# Designing a minibinder against a Paenibacillus MPN domain-containing protein

A tryptophan in a loop was the landmark of the binding site, offering a broad aromatic surface beside a helix rich in nonpolar side chains. It belonged to the target, an MPN domain-containing protein from Paenibacillus, of which the sequence below may represent one domain.

Target sequence: MALPIAIMESIYREMVRYGLSLLPEEACGVLSGFRTAEGIWTADRFDPVANLSPEPRTSFAMDPAGLIPVLHAAAKQGREVVGFVHSHPSSAPIPSDPDLSTSWHTVPSHWILSLQTPSVPTAGVYRYFRDSSGRMRYEPLSFHILPDSL

Starting minibinder, 64 residues: MDRFIELLMRYLEEIREDNYDPEKAKRLLREMLKISRKYFKLSKKEAEEEFRILFEDVEEEARR

The predicted pose of the binder on its target:
């Protein structure tokens, strides 16, 4: 059985709150955590990263000054990078063509929060990959929101 | 950009080990710093500041 990706409920709520606080701009950041004995990637920490896109309402570019230290700290703490997160203030939680132009396809997952209806946030989770022609593609991943045990 | 991400992932994998090799880690950081100037359009000083904390942590491990 293919095991999905998981996120602790408090962390999911935290990243939604962060995304809402940045409306109408796209929020972004890093999910880190661990891989269970069953092989499930489980996110138990969200680290926001500043969005340096020149068009932040419709695109994102994570600030290296925030991103690299977050990744460094996670590695020093023995934490796994579960995925990257960004928000869509006005659209569905589906990767756009600009989202797919990333070089980060080897990150285990890409999380997209749709805040187009702020009172009813939704999320999609994806893995990115290059097909045989070199084009970036995506496929959806199942995810579960787990009750907190921290 | 692909090269920078490759180096970053190798660096992160290296420093995850309890007794990692600080000289190997520093070599990876120096290469990343050099490349980052081109890809992020950073001056030498800006790139050095972005990597300062990482170098400090690796130097601390080297003195262990």
């Amino acid at each position: 059985m293919a095991l999905p990706i998981a996120i602790m409920e408090s962390i999911y709520r935290e990243m939604v709150r962060y995304g809402l606080s940045l409306l109408p701009e796209e929020a972004c950041g890093v999910l880190s955590g661990f891989r269970t004995a069953e092989g499930i990637w489980t996110a138990d920490r969200f680290d926001p990263v500043a969005n340096l896109s020149p068009e932040p309402r419709t695109s994102f570019a994570m600030d290296p000054a925030g991103l690299i230290p977050v990744l460094h700290a996670a590695a020093k703490q023995g934490r796994e990078v579960v995925g990257f997160v960004h928000s869509h203030p006005s659209s569905a939680p589906i990767p756009s063509d600009p989202d797919l132009s990333t070089s980060w396809h080897t990150v285990p997952s890409h999380w997209i929060l749709s805040l187009q209806t702020p009172s009813v946030p939704t999320a999609g989770v994806y893995r990115y990959f290059r097909d045989s022609s070199g084009r970036m593609r995506y496929e959806p991943l199942s995810f579960h929101i787990l009750p907190d045990s921290l | 950009m692909d090269r920078f991400i490759e180096l970053l992932m190798r660096y992160l994998e290296e420093i995850r080990e309890d007794n990692y090799d600080p000289e190997k880690a520093k070599r990876l950081l120096r290469e990343m710093l050099k490349i980052s100037r081109k890809y992020f359009k950073l001056s030498k000083k800006e790139a050095e500041e972005e990597f300062r904390i990482l170098f400090e942590d690796v130097e601390e491990e080297a003195r262990r």

All structures and binding effects described here were computed, not measured.

At the start, the binder's first helix ran from the target's Trp104 past its His72 to its Glu80. The second helix met the target's Pro64, and the third lay along its Ala65, Ile68 and His72. Each round mutated the working design, meaning the best so far, and was judged against it. Mutations always refer to the binder.

## Round 1: Arg16Asp

Arg16Asp was predicted to impair binding and was dropped. The first-helix arginine had formed a salt bridge with the target's Glu80 and a hydrogen bond to its Arg79 backbone. The variant could not be placed reliably, perhaps because aspartate was too short and shared the glutamate's charge.

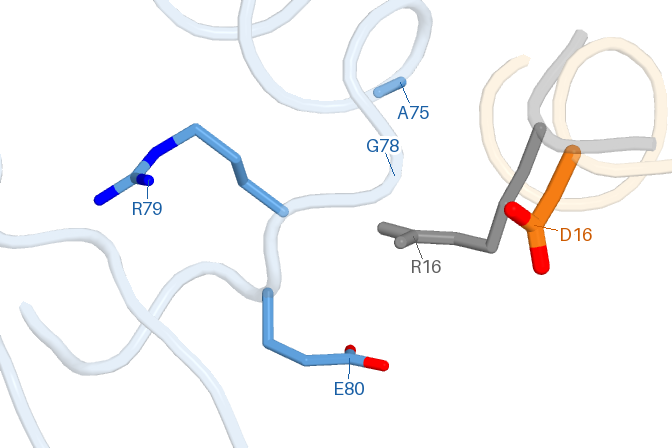
Arg16Asp laid onto the earlier pose, with the old side chain gray, the new one orange, and target Ala75, Gly78, Arg79 and Glu80 blue. The close-ups each come from a single predicted structure, whose polar contacts are dashed; the text counts only contacts that most of the models share.

## Round 2: Tyr11Leu + Leu12Ala

Tyr11Leu + Leu12Ala ranked lower, so the starting design stayed. In the first helix, the tyrosine had rested against and hydrogen-bonded to target His72, while the leucine covered target Leu71 and Ala75. No dependable binding mode emerged, and either smaller side chain could have been responsible.

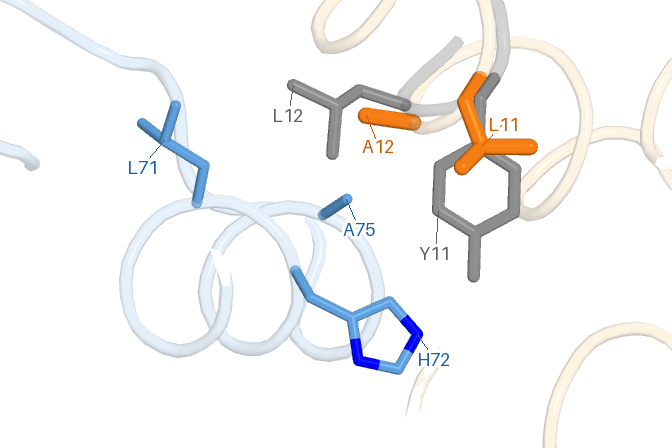
Tyr11Leu + Leu12Ala beside target Leu71, His72 and Ala75.

## Round 3: Phe40Leu

Phe40Leu was inferior by the score and was set aside. The second-helix phenylalanine had lain against target Pro64, whereas the variant's placement was uncertain. Aromatic faces pair well with proline rings, a fit that leucine may have failed to reproduce.

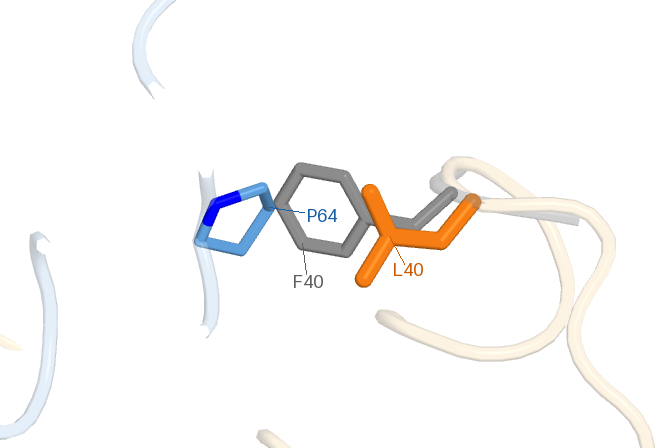
Phe40Leu overlaid on the earlier pose, beside target Pro64.

## Round 4: Ile5Val

Ile5Val was predicted to improve binding and entered the working design. Both side chains reached from the first helix to target Ser103 and Trp104, so the contacts did not explain the gain. Valine kept the branched, nonpolar character with one carbon fewer.

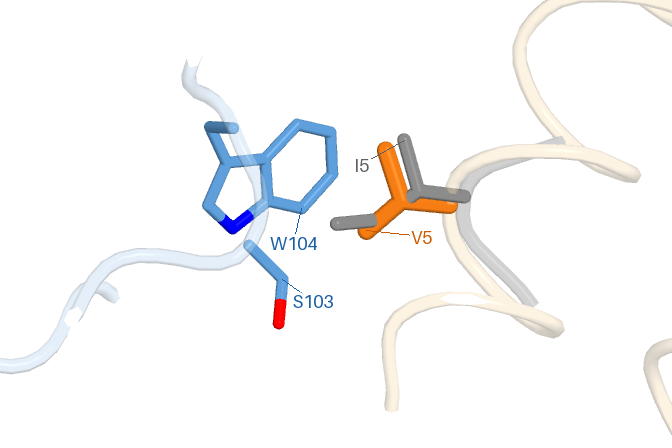
Ile5Val with target Ser103 and Trp104.

## Round 5: Glu50Gln + Glu61Asp

Glu50Gln + Glu61Asp ranked far higher, and both third-helix mutations were kept. Position 50 moved from target Pro64 and Ala65 to target Ile68. Asp61 formed a salt bridge with target Lys76, where glutamate had found no lasting partner.

In the starting model, the binder's Glu50 had sat near target Asp63, so removing its charge may have eased repulsion. This round alone could not separate that effect from the new salt bridge.

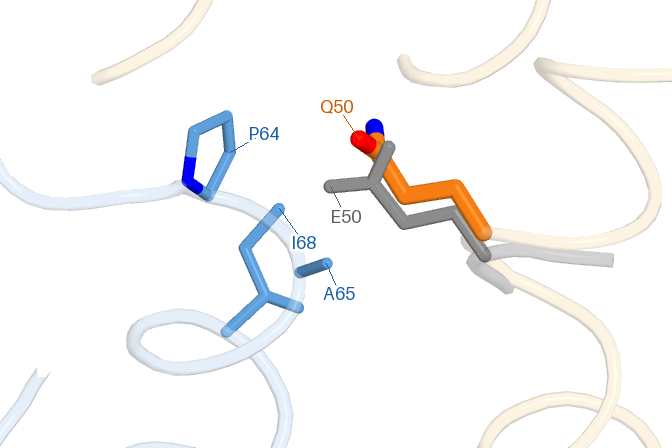
Glu50Gln with target Pro64, Ala65 and Ile68.

## Round 6: Tyr39Phe + Gln50Ala

Tyr39Phe + Gln50Ala was predicted to strengthen binding greatly, and the pair was carried forward. In the second helix, Tyr39 had lacked a steady contact, but phenylalanine settled against target Ser103 and Trp104. Ala50 returned to target Pro64 and Ala65, leaving target Ile68, which the binder's Phe40 now touched.

Elsewhere, the binder's Met1 reached target Thr106, and its Arg16 added a hydrogen bond to the target's Gly78 backbone, while its Met9 and Tyr11 lost some packing. Shedding a hydroxyl and an amide plausibly let nonpolar surfaces fit together better, though neither mutation was tested alone.

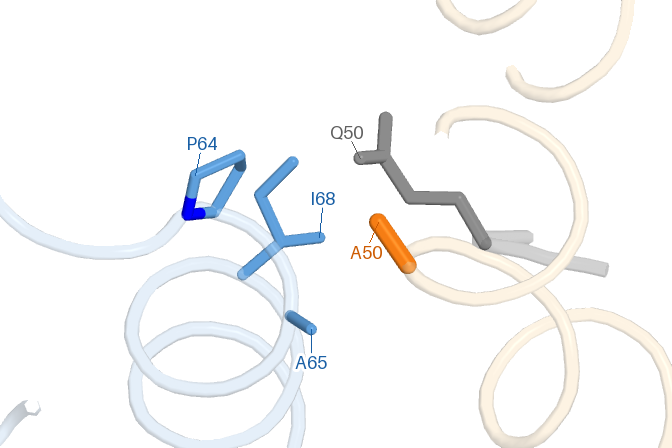
Gln50Ala with target Pro64, Ala65 and Ile68.

## Round 7: Lys45Glu + Leu54Pro

Lys45Glu + Leu54Pro was predicted to be very harmful and was discarded. Lys45 had no regular partner on the target, but Leu54 had nestled among target Ile68, Pro69 and His72. The variant had no convincing placement. Proline lacks the backbone hydrogen that a helix needs and may have distorted the third helix, although the charge reversal could also have contributed.

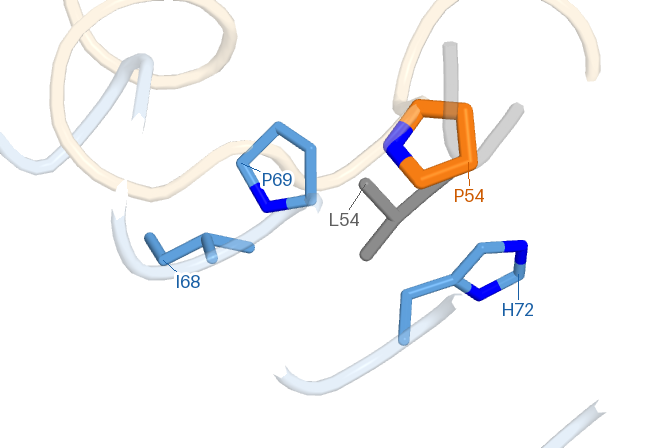
Leu54Pro superimposed on the earlier pose, with target Ile68, Pro69 and His72.

## Round 8: Lys34Arg

Lys34Arg was predicted to be harmless, ranking about the same, and was not adopted. Neither residue at this second-helix position engaged the target consistently, and the positive charge was preserved.

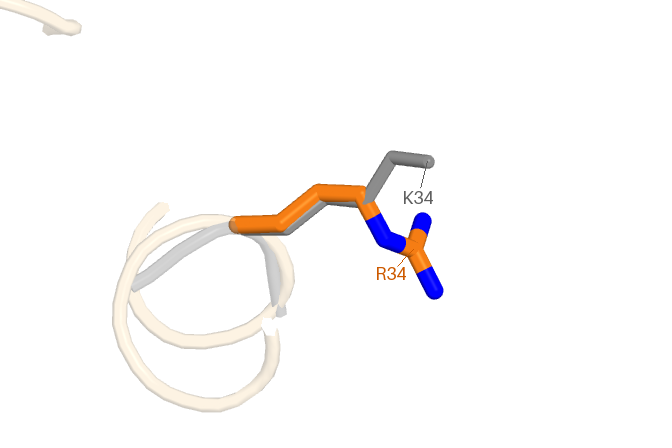
Lys34Arg, with no target residue near enough to draw.

## Round 9: Ile15Val + Leu54Pro

Ile15Val + Leu54Pro ranked far below the working design. The first-helix isoleucine had spanned target His72, Ala75 and Lys76, so both mutations altered residues touching that histidine. As in round 7, the complex could not be modelled with confidence, which cast suspicion on the shared proline without clearing valine.

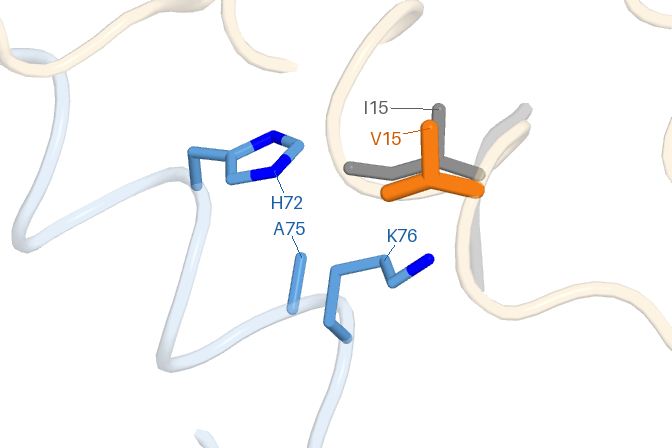
Ile15Val laid onto the earlier pose, with target His72, Ala75 and Lys76.

## Round 10: Ile15Met + Leu54Ile

Ile15Met + Leu54Ile was far inferior by the score and was rejected. Methionine kept target Ala75 and Lys76 but lost His72, while Ile54 retained leucine's partners. The binder's Met1 and Phe39 also lost target Thr106 and Ser103, respectively.

New salt bridges, from binder Asp2 to target Arg130 and binder Asp57 to target Lys76, did not compensate. Since both replacements were hydrophobic, side-chain shape probably mattered at one or both positions.

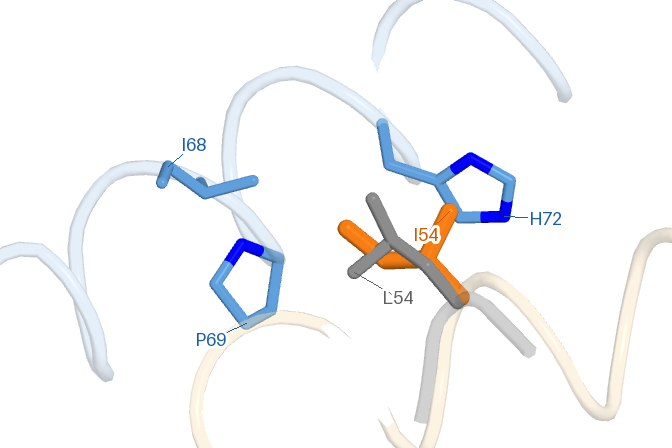
Leu54Ile with target Ile68, Pro69 and His72.

## Round 11: Arg16Leu

Arg16Leu was predicted to weaken binding sharply, so arginine stayed. It had lain along target Ala75 and Gly78, hydrogen-bonded to the Gly78 and Arg79 backbone, and paired with Glu80. Leucine's side chain offered neither charge nor hydrogen bonds, a likely reason that no reliable arrangement appeared.

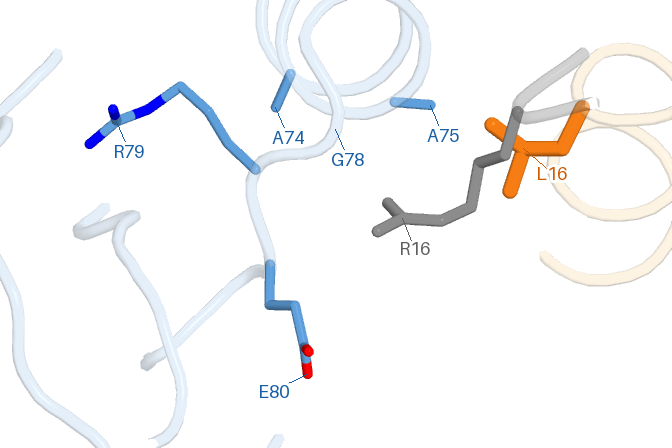
Arg16Leu with target Ala74, Ala75, Gly78, Arg79 and Glu80.

## Round 12: Leu42Gln

Leu42Gln ranked much lower and was not kept. Leucine, in the loop between the second and third helices, had covered target Pro64, whereas glutamine only grazed target Leu52. The binder's Ser43 gained a hydrogen bond to target Asp63, but its Phe39 and Met1 lost their hold on the tryptophan loop. The nonpolar leucine may therefore have helped seat other parts of the binder.

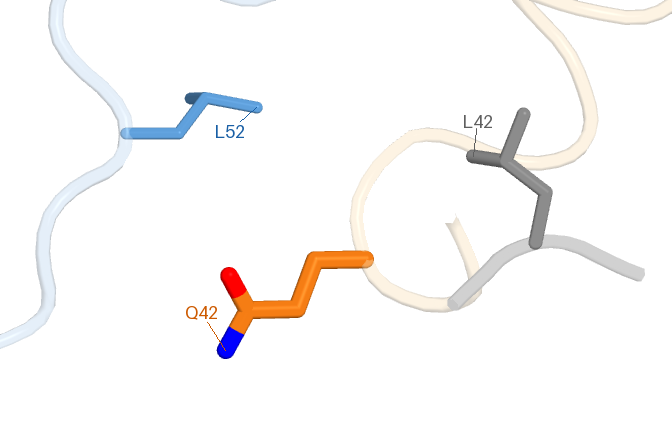
Leu42Gln near target Leu52, with the old binder laid onto the new pose.

## Round 13: Val5Gln + Asp61Glu

Val5Gln + Asp61Glu was predicted to impair binding severely and was dropped. Gln5 kept target Trp104 and hydrogen-bonded to Thr106, but target Ser103 lost its contacts with binder positions 2, 5 and 39. The salt bridge to target Lys76 passed from binder position 61 to Asp57. A longer, polar residue at position 5 may have unsettled the fit against the loop.

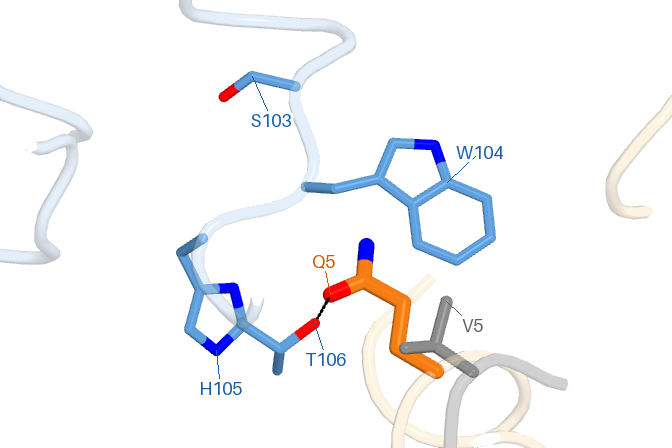
Val5Gln with target Ser103, Trp104, His105 and Thr106.

## Round 14: Asp61Glu

Asp61Glu alone ranked about level with the working design, which kept aspartate. Again position 61 released target Lys76 and the binder's Asp57 took over, apparently an adequate substitute. This pointed to Val5Gln as the main liability in round 13. It also hinted, in a different sequence background, that position 50 had mattered more in round 5.

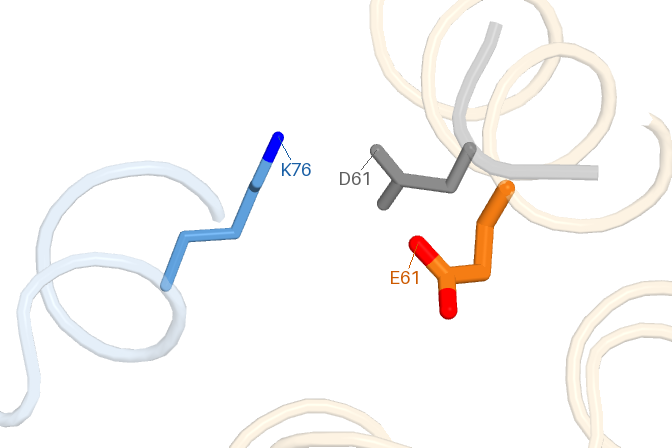
Asp61Glu with target Lys76.

## Round 15: Tyr11Phe + Ile15Tyr

Tyr11Phe + Ile15Tyr was far inferior by the score and went no further. Phenylalanine lacked the hydroxyl that had bonded to target His72, while tyrosine put a bulky ring where isoleucine had fitted against the target helix. Either change might explain why the binding geometry became uncertain.

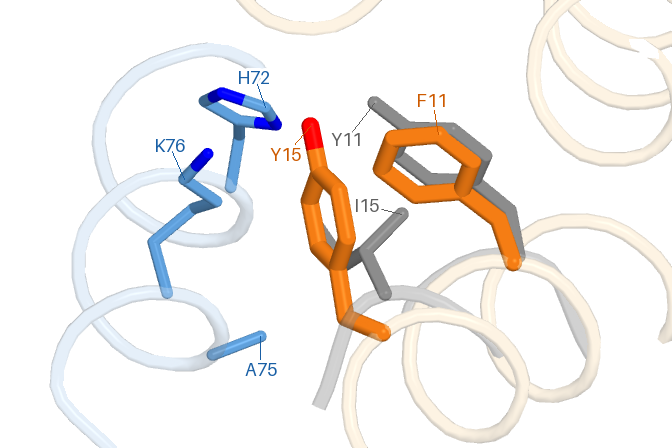
Tyr11Phe + Ile15Tyr overlaid on the earlier pose, with target His72, Ala75 and Lys76.

## Round 16: Ile15Val + Ile53Glu

With Ile15Val + Ile53Glu, predicted binding weakened greatly, and neither was retained. Valine reached target Lys76 but no longer His72 or Ala75, and the binder's neighboring Arg16 lost its hydrogen bond to target Gly78. Third-helix position 53, previously without a steady contact, now just brushed target Pro69. Thinner packing at position 15 was a plausible cause, though the added charge could not be excluded.

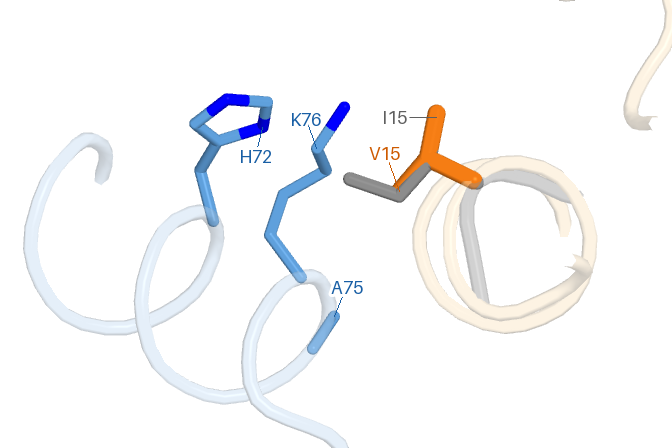
Ile15Val with target His72, Ala75 and Lys76.

## Round 17: Phe40Tyr + Phe51Tyr

Phe40Tyr + Phe51Tyr ranked far lower, so both phenylalanines remained. Tyr40 held target Pro64 but lost Ile68, which position 51 in the third helix still touched. The first helix gained some packing, but the binder's Met1 and Arg16 left target Thr106 and Gly78, respectively. Burying a hydroxyl without a partner is costly, and one or both may have suited this nonpolar patch poorly.

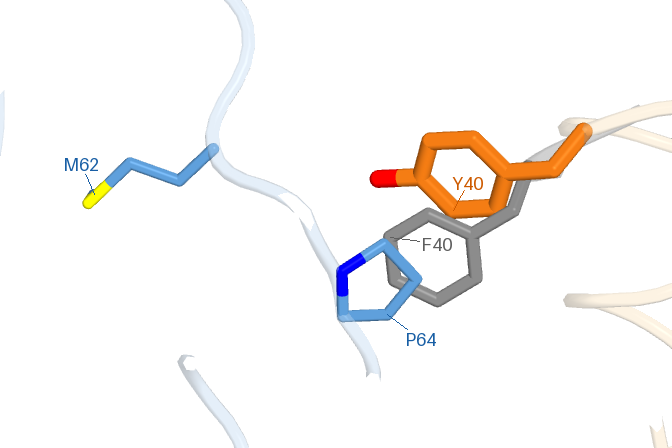
Phe40Tyr near target Met62 and Pro64, with the old binder superimposed on the new pose.

## Round 18: Arg16His + Phe39Asn

Arg16His + Phe39Asn was predicted to be highly harmful and was discarded. The variant found no trustworthy position on the target. Histidine, shorter and mostly neutral, was unlikely to preserve the salt bridge to target Glu80, and asparagine had no ring to lay against target Trp104. Their effects could not be separated.

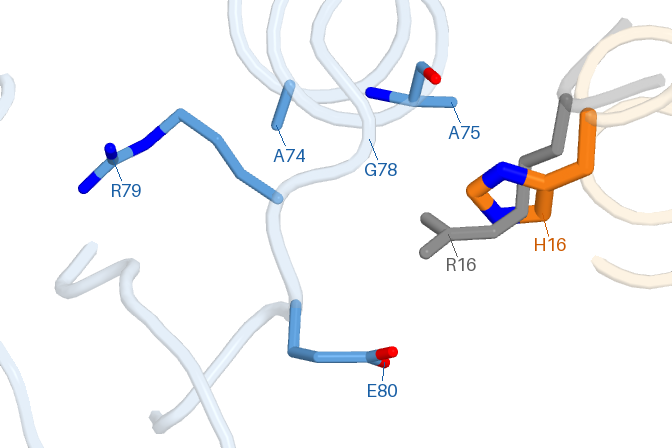
Arg16His laid onto the earlier pose, with target Ala74, Ala75, Gly78, Arg79 and Glu80.

## Round 19: Leu12Trp

Leu12Trp ranked far lower and was rejected. Leucine had fitted against target Leu71 and Ala75, whereas the variant's contacts could not be established. The much larger indole ring probably lacked room there.

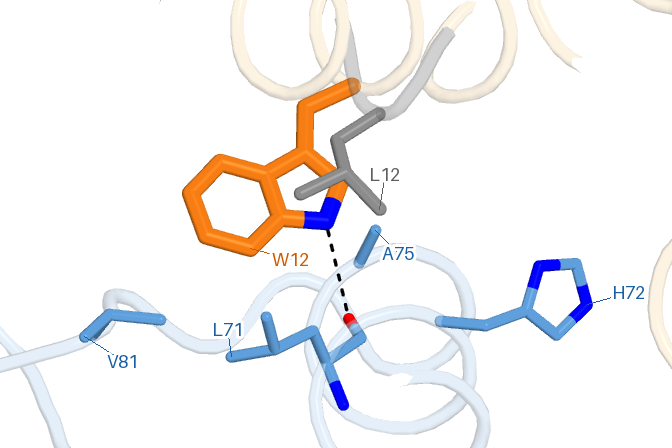
Leu12Trp with target Leu71, His72, Ala75 and Val81.

## The final design

The best design came from round 6 and differed from the start by Ile5Val + Tyr39Phe + Glu50Ala + Glu61Asp. It ranked far higher than the starting design, and its interface was predicted with confidence.

Final sequence: MDRFVELLMRYLEEIREDNYDPEKAKRLLREMLKISRKFFKLSKKEAEEAFRILFEDVEEDARR

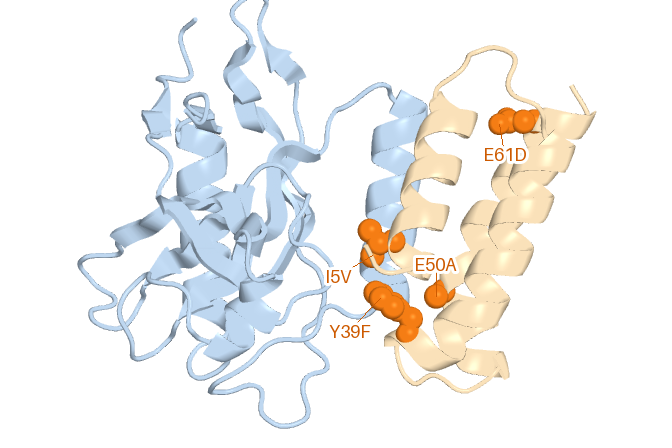
The final complex, with the target pale blue, the binder pale orange and side chains that differ from the start as orange spheres.

## What this target wanted from a binder

The predictions favored a closely fitted nonpolar face. At the target's Trp104 loop, this meant the binder's compact Val5 and aromatic Phe39, alongside Phe4 and Leu8. Around target Pro64 and Ile68, it meant binder Phe40, Leu42 and Phe51, with a small, uncharged residue at position 50. Farther along the target helix, it meant the aliphatic shapes of binder Leu12, Ile15 and Leu54.

Among polar contacts, the predictions most clearly favored binder Arg16, long and positive enough to engage both the target's backbone and its Glu80. Binder Tyr11 and Asp57 supplied hydrogen bonds to target His72, while position 61 accepted either acidic residue.

The predictions argued against replacing Arg16, putting tryptophan at position 12, removing the ring at 40, or placing glutamine at 5 or 42. On the weaker evidence of paired mutations, they also disfavored proline in the third helix, reshaping positions 15 and 54, and adding polar groups at 39, 40 or 51.